# Stepwise changes to a nanobody against an IclR-type HTH protein

The target is an HTH iclR-type domain-containing protein from Actinomycetes.

Target sequence: MTTDRPDDVGLRARQPKAVRSALAVLEEVARCGPGVTGLEVSRNLGLPKATTYRLLNLLVEDEYLVRLPDLSGFALGRKVELLVQLSGVGGSRPGSPRDRI

Starting nanobody, numbered sequentially along the chain: EVQLLESGGGEVQPGGSLRLSCAASGFTFSKSYMSWYRQAPGKQREWVSTISGDSTKAYAESVKGRFTISRDNAKNTLYLQMSSLRAEDTAVYYCAREEDGVPSRSAEGADVWGQGTLVTVKP

Modelled complex:
């Protein structure tokens, strides 16, 4: 009810709700572990099914998520592992002025 | 408009075979995740099998090794080859498109349904 404010008329800076929702989807797959379904993600986050599915598909395309080969659900994709390696958390690094991959 | 039309159901003896078909129209079939579901009398609709646009396949444990899902993207047609049929396979079989190309193992995840085709395996 209070969400009916007229902020859509450009009186405020845009809110990047799509980015927040995409990150929430990614984090929920991580929290639930491999095999979480799109319906479970939608329910757990309180996001509409269509929105959740669109975000899941985008995250799979960008390799942040992967569809499991038995089509049971989703898991974290290779890009999450790459980001962790690039950050220097959880891995060994060659000697350098900065730890980089 | 988006339509799915199943055919190929009928009566069969235990151990017999049937091939179900589902003609699809009104959407880009080759990019969709397509599924078969079934509903036995007095039971909830249950997932049978899913196939992706590039023909990655998954099956419910109860039908693995007996049923084969396939698709012909040139004909916009989904198939289910059923063999070694048993009395417990008696059900109405439904062709379904998974919503927004997200595979599920739940009827709630499908957004387009056919009207169903009855398969009866005589005891």

All structures and shifts in binding described here are predictions, not measurements.

## Step 1: A58S+E108L

This pair scores below the starting design, which remains the baseline. Originally, A58 in the binder's CDR2 loop rests against target L71, while E108 in CDR3 touches target L39 and makes a backbone hydrogen bond to K49. The variant cannot be placed reliably on the target, so its contacts are unknown, and neither change can be blamed alone.

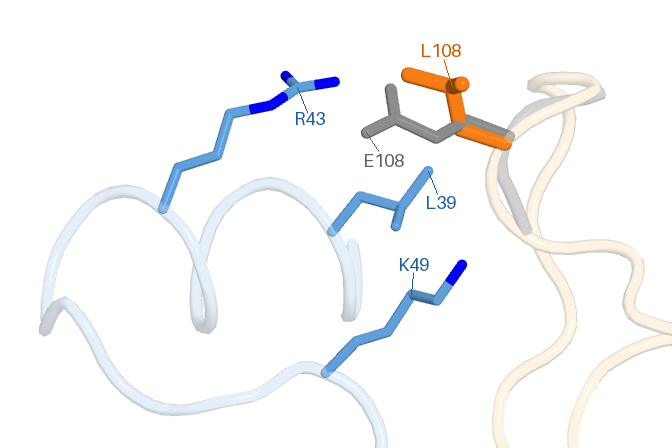
E108L, overlaid on the earlier pose near L39, R43 and K49, with the old side chain gray, the new one orange and target residues blue. The close-ups each come from a single predicted structure, whose polar contacts are dashed; only those that persist from model to model count as bonds in the text.

## Step 2: S106E

S106E scores above the baseline. The CDR3 serine only grazes target L39, whereas the longer glutamate lies against it and forms a salt bridge with target R43. Binder S104 also gains contact with L39. Glutamate probably suits this helical patch because its methylene groups can cover the leucine while its charged tip meets the arginine. The change is kept.

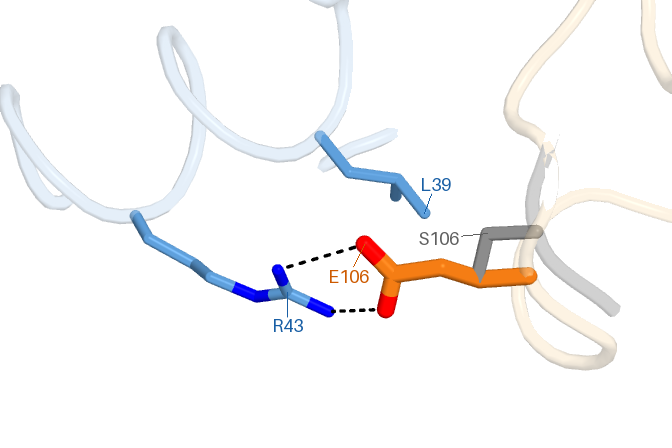
S106E beside target L39 and R43.

## Step 3: E99F

Phenylalanine at CDR3 position 99 scores below the baseline. E99 forms a salt bridge with target K49 and leans on Y53. The ring touches both and adds target A50, but it cannot pair with a charge. The added surface apparently fails to repay the lost salt bridge, so E99 stays.

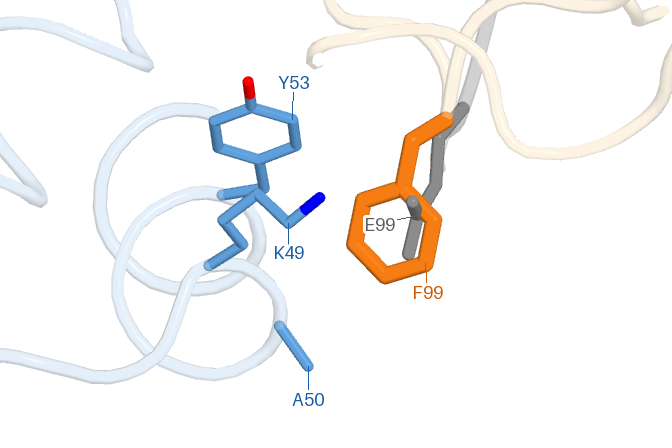
E99F with target K49, A50 and Y53.

## Step 4: D100L

With D100L, the design scores above the baseline. Both residues contact target Y53 and make a backbone hydrogen bond to N57, but leucine also reaches target A50. A nonpolar side chain may sit more comfortably on this helix than a carboxylate, which is costly to strip of water. L100 joins the baseline.

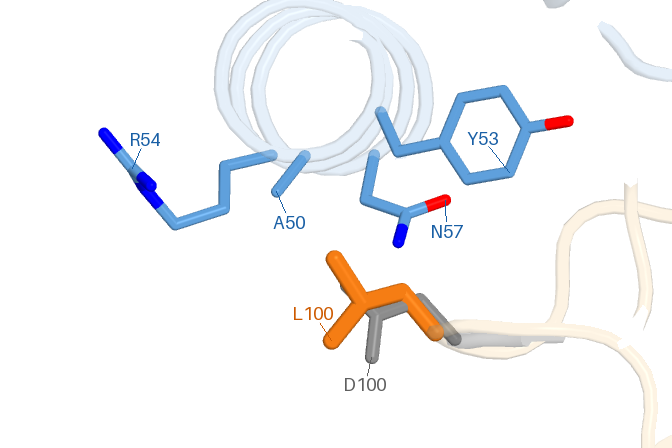
D100L facing target A50, Y53, R54 and N57.

## Step 5: T56Q+L100N

Together these changes score below the baseline and are dropped. In CDR2, T56 sits against target L71, while glutamine only brushes P69 and L71. N100 keeps the contacts with target Y53 and N57 but gives up A50, and binder Y33 loses its contact with L71. Looser packing at either site could explain the result.

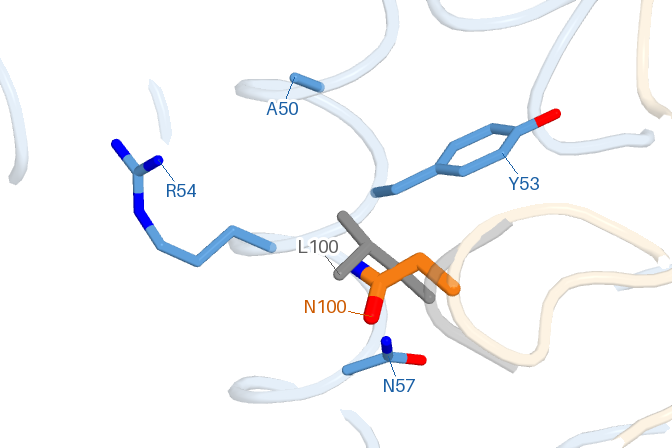
L100N alongside target A50, Y53, R54 and N57.

## Step 6: G101N+A107P

This CDR3 pair scores above the baseline, and both changes are carried forward. The contacts do not explain why. Position 101 keeps its backbone hydrogen bond to target R67, position 107 has no lasting target contact in either form, and binder Y33 loses packing against target L71. Replacing glycine and introducing proline can both restrict a loop, perhaps favoring its bound shape, but their effects are not separated here.

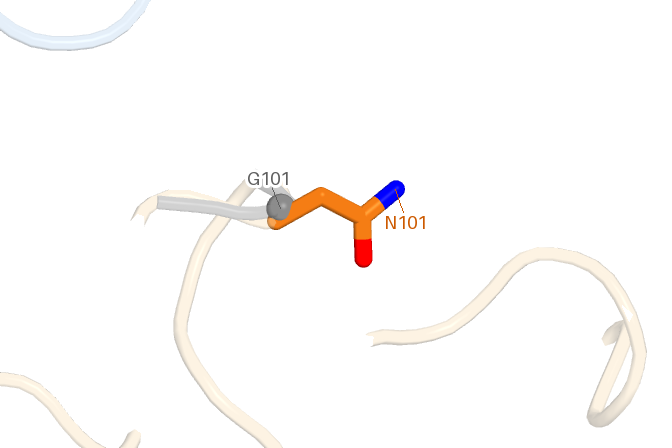
G101N, with no target residue near enough to draw.

## Step 7: R105Y

R105Y scores far below the baseline and is discarded. The CDR3 arginine hydrogen-bonds to the backbone of target D70 and lies against S72. With tyrosine, no dependable binding arrangement emerges. A rigid ring may be unable to mimic the way a long, flexible hydrogen-bond donor reaches this target loop.

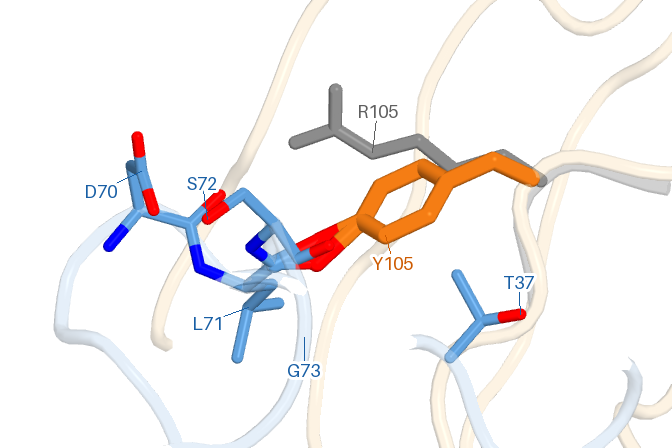
R105Y among target T37, D70, L71, S72 and G73.

## Step 8: Y33F

The Y33F variant scores about level with the baseline. In the starting design this CDR1 tyrosine hydrogen-bonds to target R67, but by now it only skims R67 and L71. Phenylalanine settles against R67, suggesting that the hydroxyl matters little in this setting. The baseline keeps Y33.

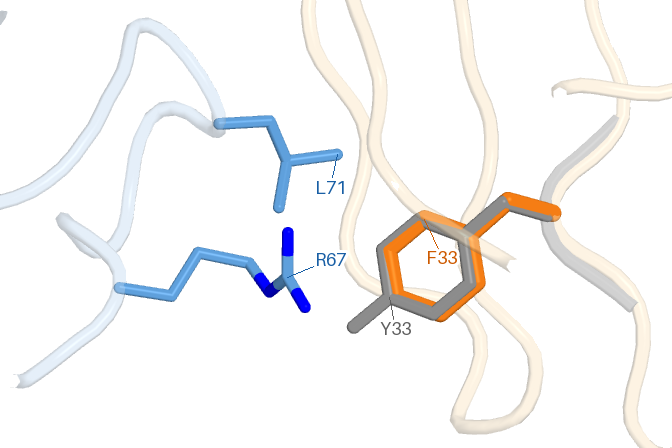
Y33F next to target R67 and L71.

## Step 9: L100D

Restoring aspartate scores below the baseline, so leucine stays. Both residues touch target Y53 and keep the backbone hydrogen bond to N57. Leucine no longer shows a contact with target A50 in this baseline, so that contact cannot be its whole advantage. A general preference for a nonpolar neighbor beside Y53 is a more plausible reading.

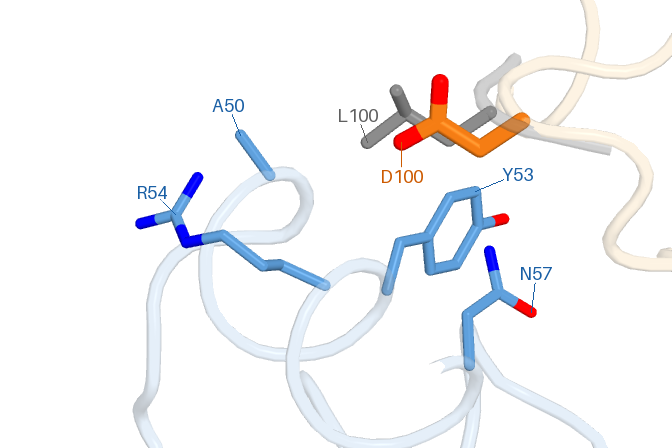
L100D near target A50, Y53, R54 and N57.

## Step 10: P103L

Leucine in place of P103 scores far below the baseline. The proline rests on target L71, and the variant has no reliable placement. Since leucine is also nonpolar, hydrophobicity alone seems insufficient: proline's compact ring or its restraint on the CDR3 backbone may be what counts. P103 is retained.

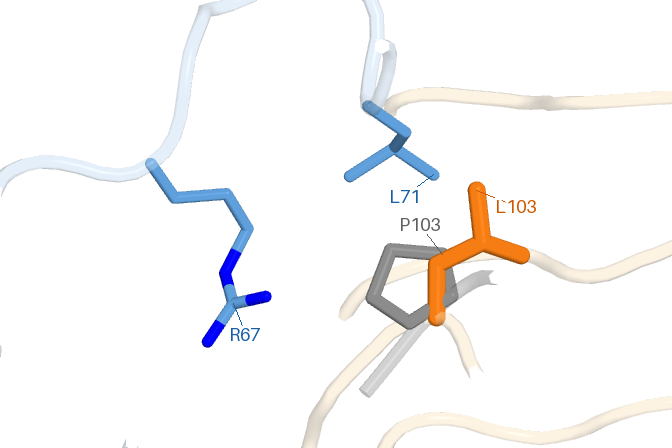
P103L with target R67 and L71.

## Step 11: E108W

The design scores far below the baseline with E108W. By this point E108 forms a salt bridge with target R43, in addition to touching L39 and making its backbone hydrogen bond to K49. The tryptophan variant's position is too uncertain to assign contacts. Lost charge, perhaps compounded by bulk, is a likely cause and would also fit the pair containing E108L. Glutamate stays.

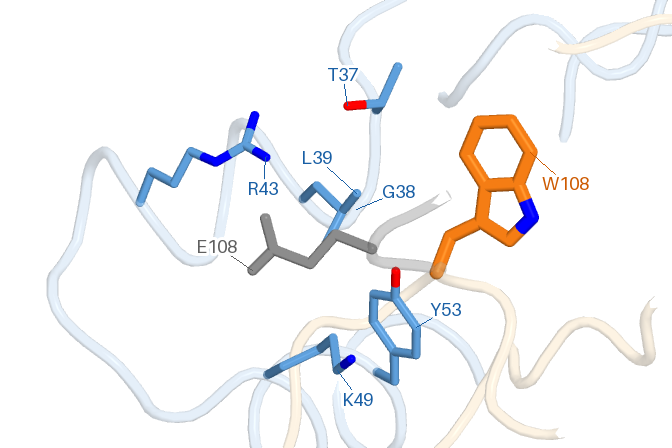
E108W, overlaid on the earlier pose, with target T37, G38, L39, R43, K49 and Y53.

## Step 12: E106L

E106L scores far below the baseline and is not kept. Leucine preserves the contact with target L39, but the salt bridges to R43 from binder positions 106 and 108 both disappear. Target D70 gains a contact with binder A58 and a salt bridge with binder R105, without making up the difference. Glutamate outscoring both serine and leucine suggests that charge is its main contribution.

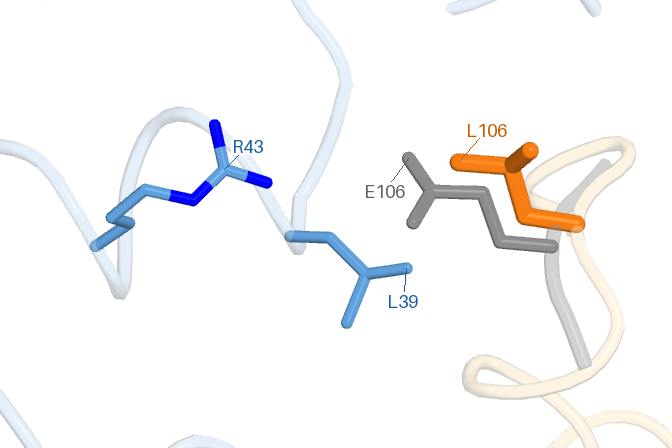
E106L beside target L39 and R43.

## Step 13: A58L

Enlarging A58 to leucine scores far below the baseline. Alanine's methyl group lies against target L71, and the larger variant yields no trustworthy model of the complex. Space here may be tight. The earlier pair containing A58S is compatible with a preference for a small nonpolar group, though it does not isolate one. A58 remains.

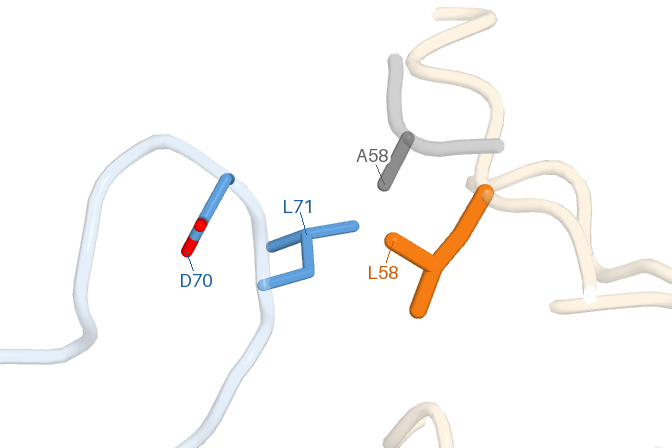
A58L near target D70 and L71.

## Step 14: L100E

Glutamate at position 100 scores below the baseline, which keeps its leucine. The contact with target Y53 and the backbone hydrogen bond to N57 persist, so the contacts offer no explanation. Still, both acidic residues trail leucine, as does the pair containing asparagine, which supports a nonpolar preference.

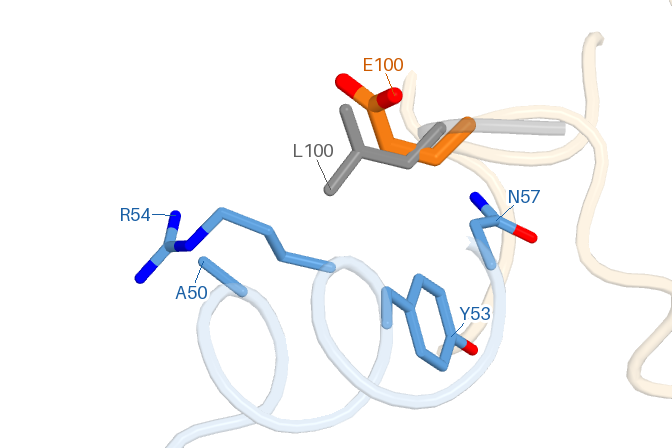
L100E facing target A50, Y53, R54 and N57.

## Step 15: V102D+S104Y

These two changes score far below the baseline, and neither is kept. V102 nestles against target Y53 and F74, whereas aspartate leaves those rings, touching target G38 and hydrogen-bonding to the backbone of G38 and L39. Y104 keeps serine's contact with L39 and adds target T37 and a hydrogen bond to R43.

Meanwhile, binder L100 and N101 lose their backbone hydrogen bonds to target N57 and R67. The loop appears to trade its central anchoring for less useful contacts, though either change could be responsible.

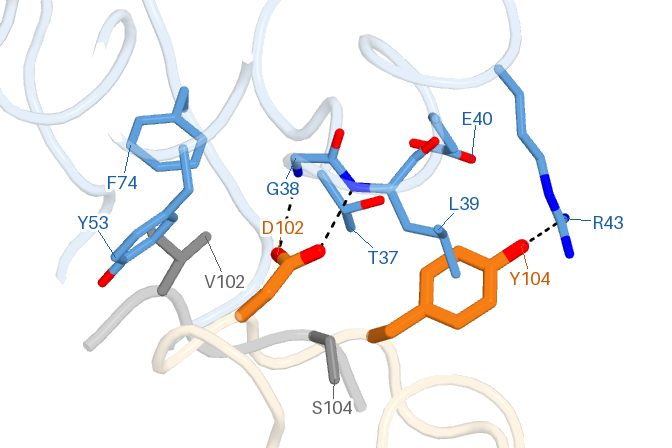
V102D+S104Y among target T37, G38, L39, E40, R43, Y53 and F74.

## Step 16: E99F+A110F

The two phenylalanines score far below the baseline and are set aside. F99 again touches target K49, A50 and Y53 at the expense of the salt bridge. A110 has no stable target contact, and F110 only brushes K49. The lost charge pair probably contributes, as in step 3, but the baselines differ, so the larger drop cannot be assigned cleanly to A110F.

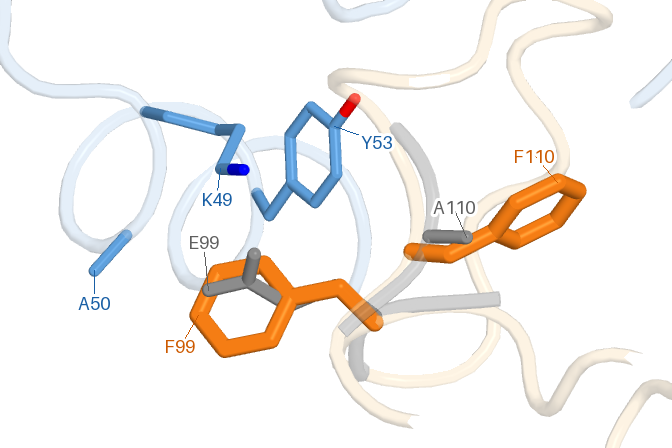
E99F+A110F with target K49, A50 and Y53.

## The resulting design: D100L+G101N+S106E+A107P

The best design carries these four CDR3 changes, scores far above the starting nanobody and has a confidently predicted interface.

Final sequence: EVQLLESGGGEVQPGGSLRLSCAASGFTFSKSYMSWYRQAPGKQREWVSTISGDSTKAYAESVKGRFTISRDNAKNTLYLQMSSLRAEDTAVYYCAREELNVPSREPEGADVWGQGTLVTVKP

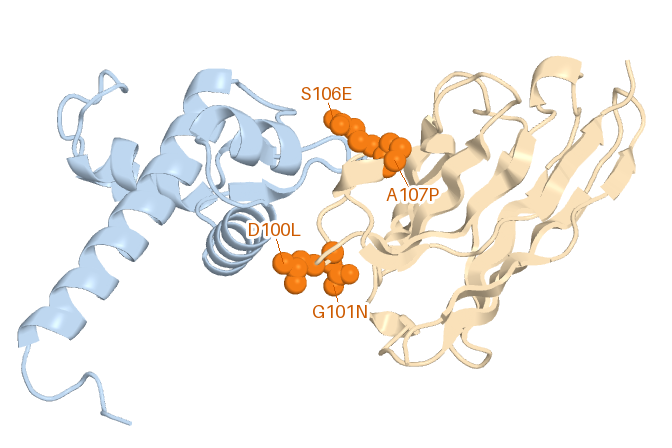
The whole final complex, with the target pale blue, the binder pale orange and side chains that differ from the start as orange spheres.

## What this target wants from a binder

The predictions favor an interface carried mainly by CDR3. Glutamates at binder positions 106 and 108 pair with target R43 while covering L39, and another at 99 pairs with target K49. Around target Y53, nonpolar residues are preferred: leucine at 100 and probably valine at 102, which also meets target F74. Backbone hydrogen bonds to target N57 and R67 accompany this packing, and binder N101 and P107 are supported only as a pair.

At the target's D70 to S72 loop, the models favor arginine at binder position 105 and compact residues around L71, especially P103 and A58, with binder T50 and T56 alongside. They argue against replacing the paired glutamates with hydrophobic residues, putting an acid at 100, enlarging 58 or 103, or exchanging R105 for tyrosine. Contacts gained at the cost of these salt bridges and backbone hydrogen bonds are not expected to strengthen binding.